Designing a minibinder against a Rap1a immunity protein domain

The target is a Rap1a immunity protein domain-containing protein from Gammaproteobacteria.

Target sequence: MHKILFLLTIILLSQPVAIRAQESPQVLGYGVKGCDHYNHSYNGWQEGQGDHIAEYIHYRDWLTGLVTGLSLATGTDVLKGVDVKGAMRRIQLYCDEHPTDDFFTASMDLIRLLSNLK

Starting binder sequence: SLRQLLISLVRIYKQKEVAKARANGDDAEETARITDEIISYLENGEAEKALELHKKFVAKVGPNGFSLILERFMKKVIAQ

Co-folded model of the target and the binder:
């Protein structure tokens, strides 16, 4: 009886403590906005609509920050020399087919597509 | 390191897939458990097991741009 209770106590004490002492990484800023919102901004920017141009620039700047961070972390140019304007168009194409995804997820698909280039 | 980046990205993926499961009325606790197991494999240096489990999960819930790049990064970690 005491040996079994002692072993159960040791097992319970040896369980990894699941205390979240550090914060989980999070997507911040324009990356959390929906693909439908991005496409609305992209289409308005293409049509020269002034209020959409500023919103498009926010998405572009967010993407360039992400790409810079990922390229530093991986030691490679994750855009593979594709210009940012072309990258934004490819994200628009992804978002047409995935309107409920967010801009972060679409940006990850861009990077996936470009990682296949040789 | 690429492994540390990958673990962080899978933590983000967990958050998004759990939220999606809740919104769809799917089993969010199972989603959290599976993605935590993927993270645990990566933390323990078992990237091949992480990749296998990730592929099974994606087959269940459907691929997207995020799940596909995660697969690519897991393959790169395995090749190191």
């Amino acid at each position: 009886m005491h040996k079994i209770l002692f072993l159960l106590t040791i097992i319970l004490l040896s369980q990894p403590v699941a205390i979240r002492a550090q914060e989980s990484p999070q997507v911040l800023g324009y990356g959390v906005k929906g693909c439908d919102h991005y496409n609305h901004s992209y289409n308005g920017w293409q049509e020269g609509q002034g209020d959409h141009i500023a919103e498009y620039i926010h998405y572009r700047d967010w993407l360039t920050g992400l790409v810079t961070g990922l390229s530093l972390a991986t030691g490679t140019d994750v855009l593979k020399g594709v210009d940012v304007k072309g990258a934004m168009r490819r994200i628009q194409l992804y978002c047409d087919e995935h309107p409920t995804d967010d801009f972060f997820t679409a940006s990850m698909d861009l990077i996936r597509l470009l990682s296949n280039l040789k | 390191s690429l492994r540390q980046l990958l673990i962080s990205l899978v933590r983000i993926y967990k958050q998004k897939e759990v939220a999606k499961a809740r919104a769809n009325g799917d089993d969010a606790e199972e989603t959290a458990r599976i993605t935590d197991e993927i993270i645990s494999y990566l933390e323990n240096g078992e990237a091949e097991k992480a990749l296998e489990l990730h592929k099974k999960f994606v087959a269940k819930v459907g691929p997207n741009g995020f799940s596909l790049i995660l697969e690519r990064f897991m393959k790169k970690v395995i090749a190191q």

All structures and binding outcomes here are computed predictions that no experiment has tested.

Problem: The starting binder is the current lead. What does F66S, which puts a small polar side chain in its helix 4, do to predicted binding?

Solution: Predicted binding is reduced. Losing an aromatic ring may remove useful hydrophobic surface, but neither design can be placed reliably on the target, so no contact confirms this.

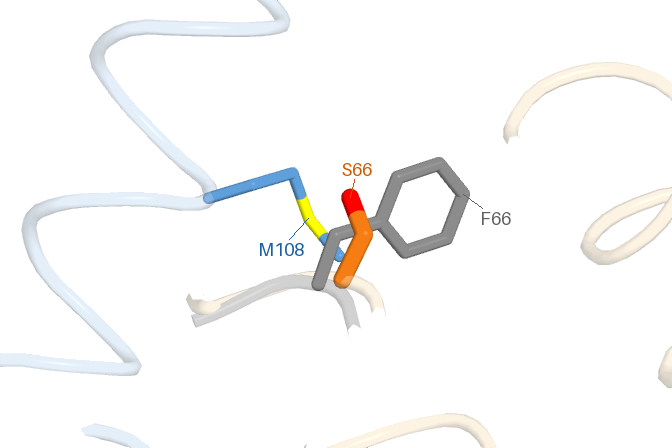
F66S near target M108, with the old binder laid onto the new pose, the old side chain gray, the new one orange and target residues blue. Dashes in these pictures mark polar contacts in a single prediction; the text goes by what most predictions agree on, which may be fewer bonds.

Problem: How does F66V, a small, branched hydrophobic replacement at the same binder position, compare with the start?

Solution: Its predicted affinity is lower. Valine stays nonpolar but offers less surface than phenylalanine. With both poses uncertain, that explanation is tentative.

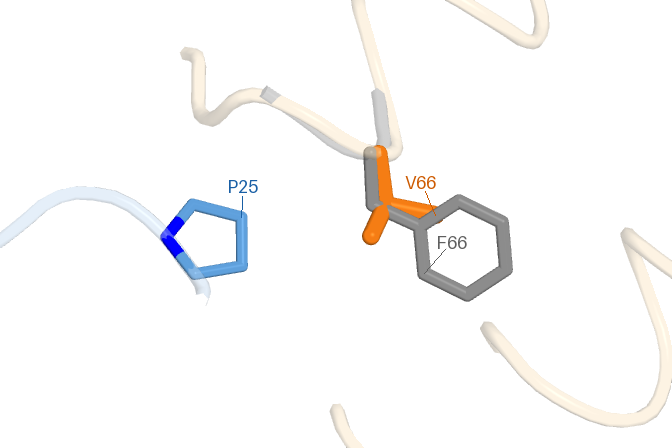
F66V and target P25, with the old binder laid onto the new pose.

Problem: Leucine is closer to phenylalanine in size. What happens with F66L in the binder?

Solution: This design also has reduced predicted binding. Hydrophobic character alone seems insufficient to replace the ring in this background, though there is still no dependable interface to inspect.

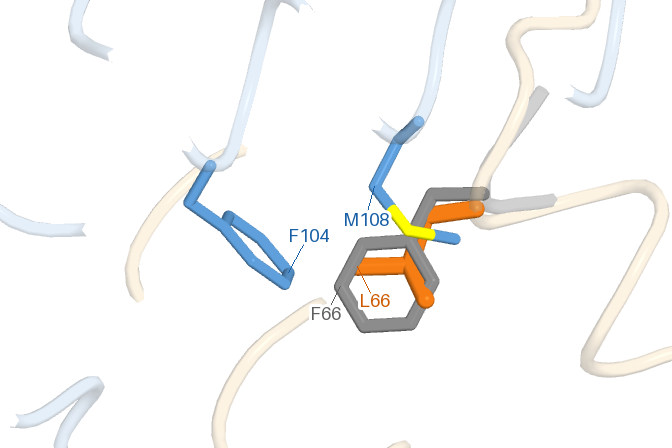
F66L beside target F104 and M108, with the old binder superimposed on the new pose.

Problem: F66W keeps this binder position aromatic and enlarges the ring system. How does it fare?

Solution: Predicted affinity is lower than for the start, so F66 stays. The binder's placement remains unresolved, leaving the cause unknown.

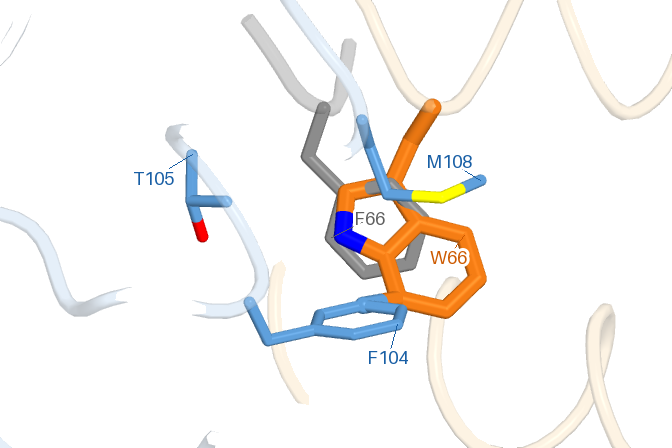
F66W with target F104, T105 and M108.

Problem: N64V exchanges a polar amide for a hydrophobic branch in the binder loop before helix 4. What is the effect?

Solution: The replacement reduces predicted binding and is dropped. Asparagine adopts turn conformations that valine disfavors, which could matter here, but neither model supplies trustworthy contacts.

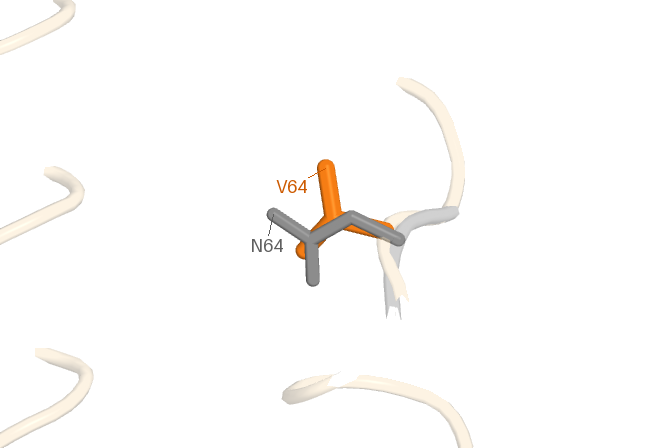
N64V, with the old binder laid onto the new pose and no target residue close enough to draw.

Problem: What follows when R72D reverses a charge on binder helix 4?

Solution: Predicted affinity is far higher, and this design becomes the current lead. The binder now takes a well-defined position, with D72 lying against target R112 and forming a salt bridge to it. The original arginine would plausibly have repelled that positive side chain, so the reversal may turn repulsion into attraction.

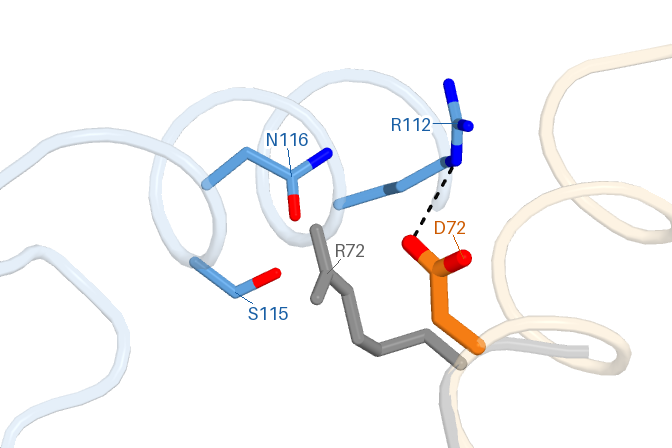
R72D with target R112, S115 and N116.

Problem: With D72 carried forward, how does L5N in binder helix 1 change the prediction?

Solution: Predicted binding is greatly reduced. In the current lead, L5 rests against L70 on a target helix, whereas the asparagine design has no reliable placement. A polar amide is probably a poor partner for leucine, since burying it sacrifices hydrogen bonds to water.

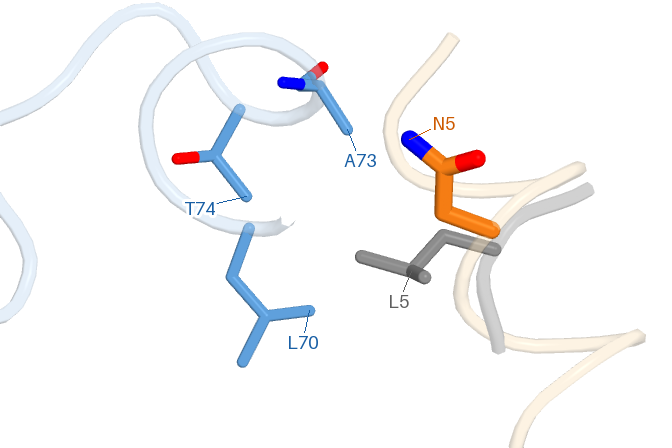
L5N near target L70, A73 and T74.

Problem: K16T puts a short, neutral side chain in binder helix 1. Where does this design stand?

Solution: It falls far below the current lead in predicted affinity. K16 forms a salt bridge with target D102 and lies against target F104, and with threonine the pose becomes uncertain. Lysine likely serves both partners, through its charged tip and its long hydrocarbon stem. Threonine has neither feature.

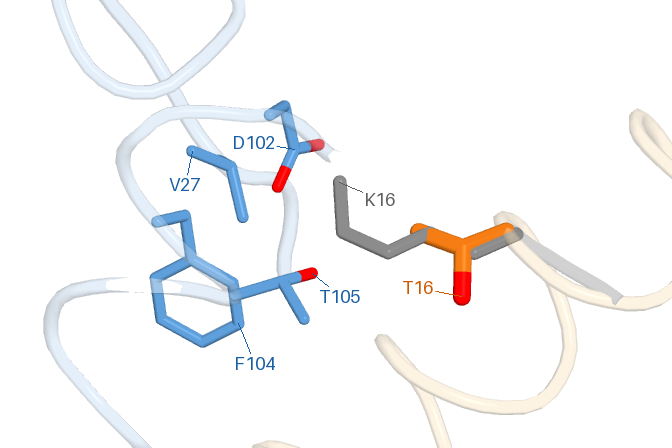
K16T with target V27, D102, F104 and T105.

Problem: What does R11L, trading charge for a hydrophobic side chain in binder helix 1, do?

Solution: Predicted binding is sharply reduced. Both arginine and leucine touch P25 in a target loop, so the contacts do not explain the difference. Arginine's charge or its compatibility with water might matter.

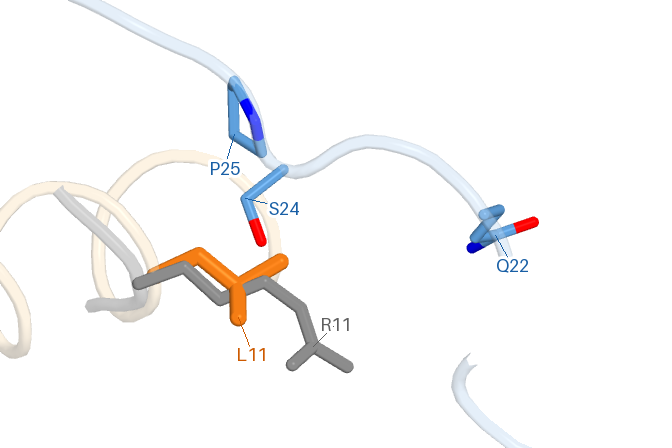
R11L beside target Q22, S24 and P25.

Problem: L68A trims a side chain on binder helix 4 to a methyl group. How does the design respond?

Solution: Its predicted affinity is much lower. L68 presses against target R112, which alanine only grazes. Binder L9 gains contact with target M108, but binder N64 and F66 lose their packing on target T105 and M108, and binder G65 loses its backbone hydrogen bond to target Y94. Leucine may help seat this whole stretch.

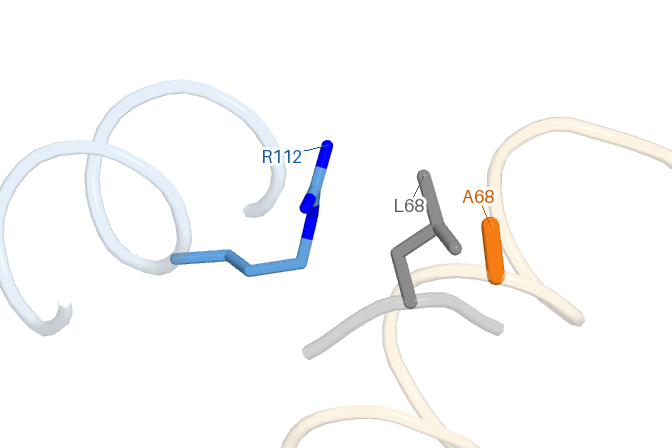
L68A next to target R112.

Problem: L68I preserves the binder side chain's size and moves its branch. What is the result?

Solution: Predicted binding is again greatly reduced, so L68 remains. The lead's packing on target R112 gives way to an uncertain pose. Isoleucine branches next to the backbone, and together with the alanine result this suggests that both leucine's reach and its shape matter.

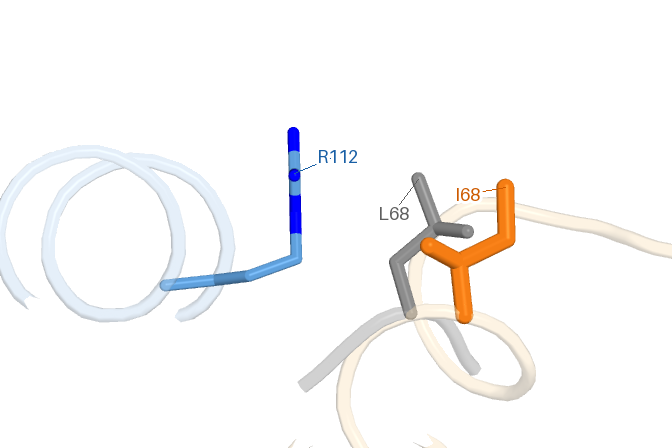
L68I next to target R112.

Problem: How does S8N, a somewhat larger polar replacement in binder helix 1, compare with the current lead?

Solution: Predicted binding is improved, and N8 joins D72 in the current lead. Serine scarcely reaches target P25, while asparagine settles against it. The gain probably comes from a closer fit to the proline ring.

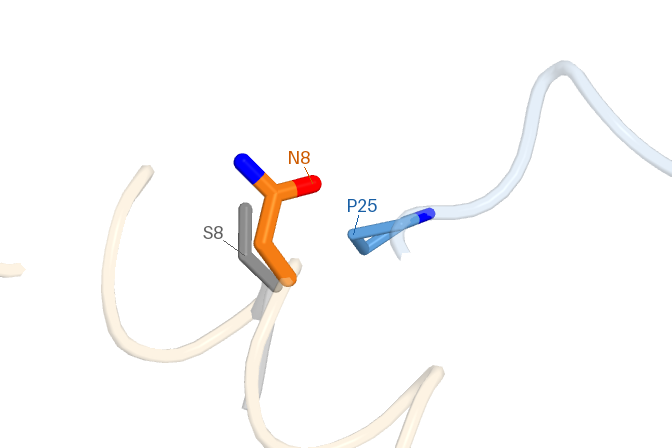
S8N beside target P25.

Problem: G65Q adds a side chain at the beginning of binder helix 4. What happens?

Solution: Predicted affinity is far lower. Glycine's backbone hydrogen bond to target Y94 disappears, and glutamine instead leans on Y94 and hydrogen bonds to target D109. Binder S1, L9 and I69 gain contacts with target A73, M108 and D109, respectively, but binder N64, F66 and L68 lose theirs with target T105, M108 and R112. The added bulk seems to shift the binder into a poorer fit despite the new interactions.

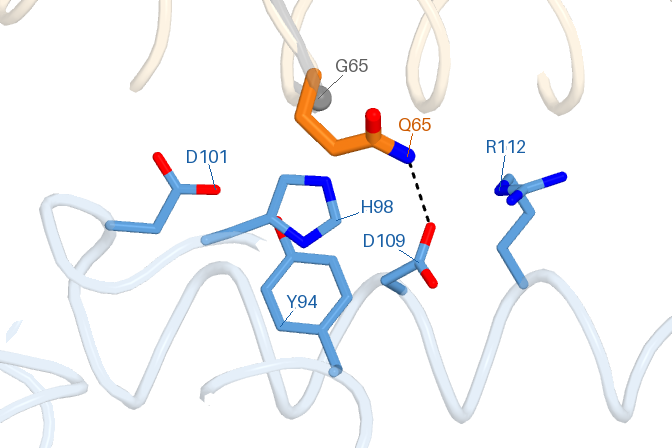
G65Q with target Y94, D109 and R112 among the residues drawn, and the old binder laid onto the new pose.

Problem: What comes of I12R, which places a long, charged side chain in binder helix 1?

Solution: The design shows a large reduction in predicted binding. I12 nestles against target P25, V27 and F104, and with arginine the binder can no longer be positioned with confidence. That nonpolar patch likely offers little compensation for burying a charge.

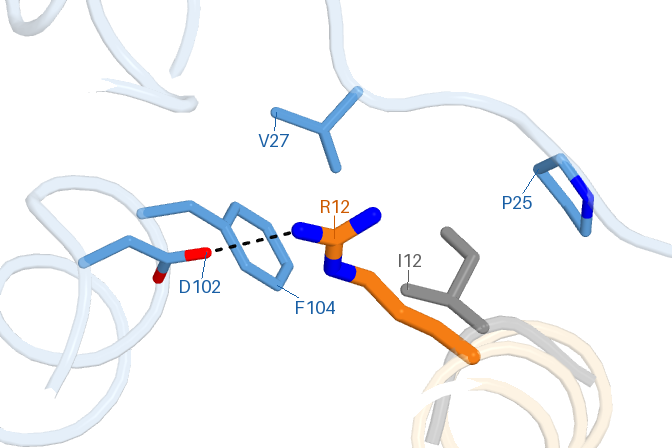
I12R with target P25, V27, D102 and F104.

Problem: How does F66V fare in a binder that now carries N8 and D72?

Solution: Predicted binding is essentially unchanged, and the current lead keeps F66. Valine preserves the packing on target F104 and M108 and adds target T105, while binder L9 gains contact with F104 and M108. These additions may offset the missing ring. The same replacement is unfavorable in the starting binder, so its effect appears to depend on the surrounding sequence.

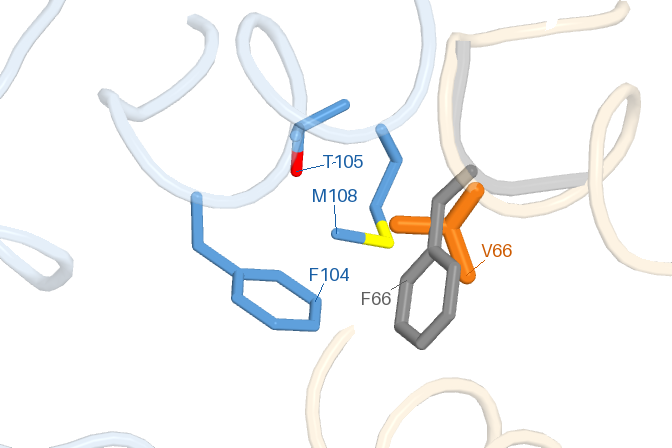
F66V with target F104, T105 and M108.

Problem: K16R keeps the positive charge at this position in binder helix 1 but broadens the tip. What is the effect?

Solution: Predicted affinity is lower, and K16 stays. Arginine retains the salt bridge to target D102 and the contact with target F104, adding a hydrogen bond to target T105. However, binder I12 loses target V27 and F104, and binder Q15 loses its hydrogen bond to the backbone of target P25. Accommodating the larger group may cost more than its new bond returns.

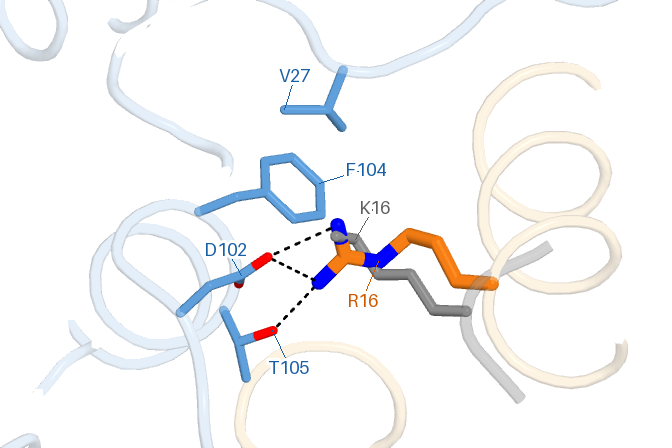
K16R with target V27, D102, F104 and T105.

Problem: What does I69F, introducing an aromatic ring on binder helix 4, do?

Solution: Predicted affinity is much higher, making this design the current lead. Phenylalanine touches target M108, I111 and R112 just as isoleucine does, but its broad ring may fill the space better. Binder L2 also gains contact with target T74, and binder F66 with target T105, suggesting a closer overall fit.

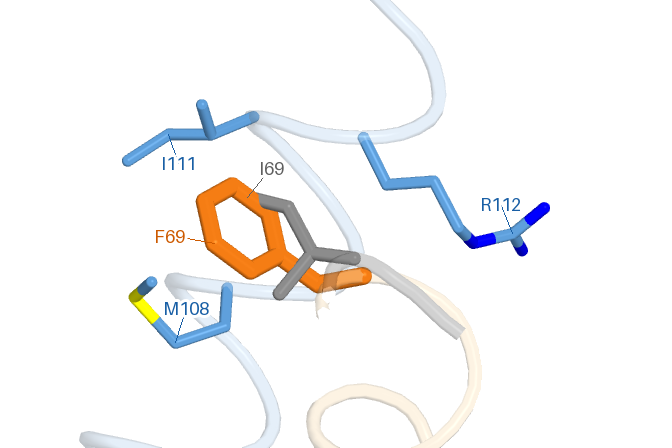
I69F with target M108, I111 and R112.

The best design overall combines S8N, I69F and R72D. Its interface is modeled with confidence, and its predicted affinity is far higher than that of the start.

Final binder sequence: SLRQLLINLVRIYKQKEVAKARANGDDAEETARITDEIISYLENGEAEKALELHKKFVAKVGPNGFSLFLEDFMKKVIAQ

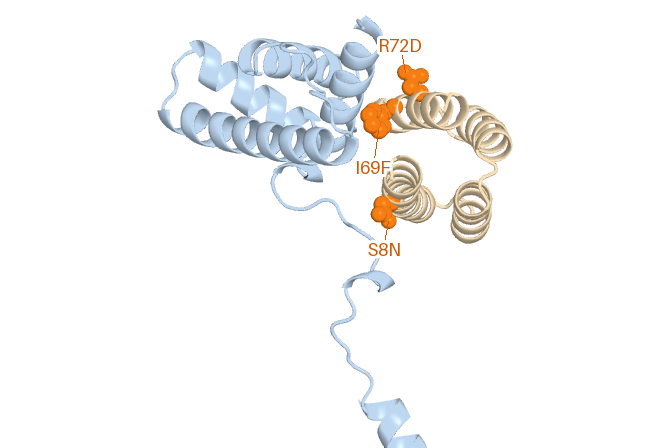
The final complex, with the target pale blue, the binder pale orange and the side chains changed by S8N, I69F and R72D as orange spheres.

On binder helix 4, the predictions favor an aromatic ring at 69 against target M108, I111 and R112, leucine at 68, and an acidic residue at 72. In the final model, D72 packs against target R112 and hydrogen bonds to target N116, without the earlier salt bridge, while binder K76 hydrogen bonds to target S115. Glycine is favored at binder position 65, where the backbone meets target Y94, and asparagine at 64 beside target T105. Position 66 accepts phenylalanine or valine against target F104 and M108 in the design with N8 and D72.

On binder helix 1, the predictions favor leucine at 5, isoleucine at 12 for the target's nonpolar patch, asparagine at 8 and arginine at 11 beside target P25, and lysine at 16 for target D102 and F104. They argue against a polar amide at 5, positive charge at 12 or 72, leucine at 11, added bulk at 65 and a shortened side chain at 68. Even the conservative replacements L68I and K16R reduce predicted binding, so shape appears to matter alongside charge and hydrophobicity.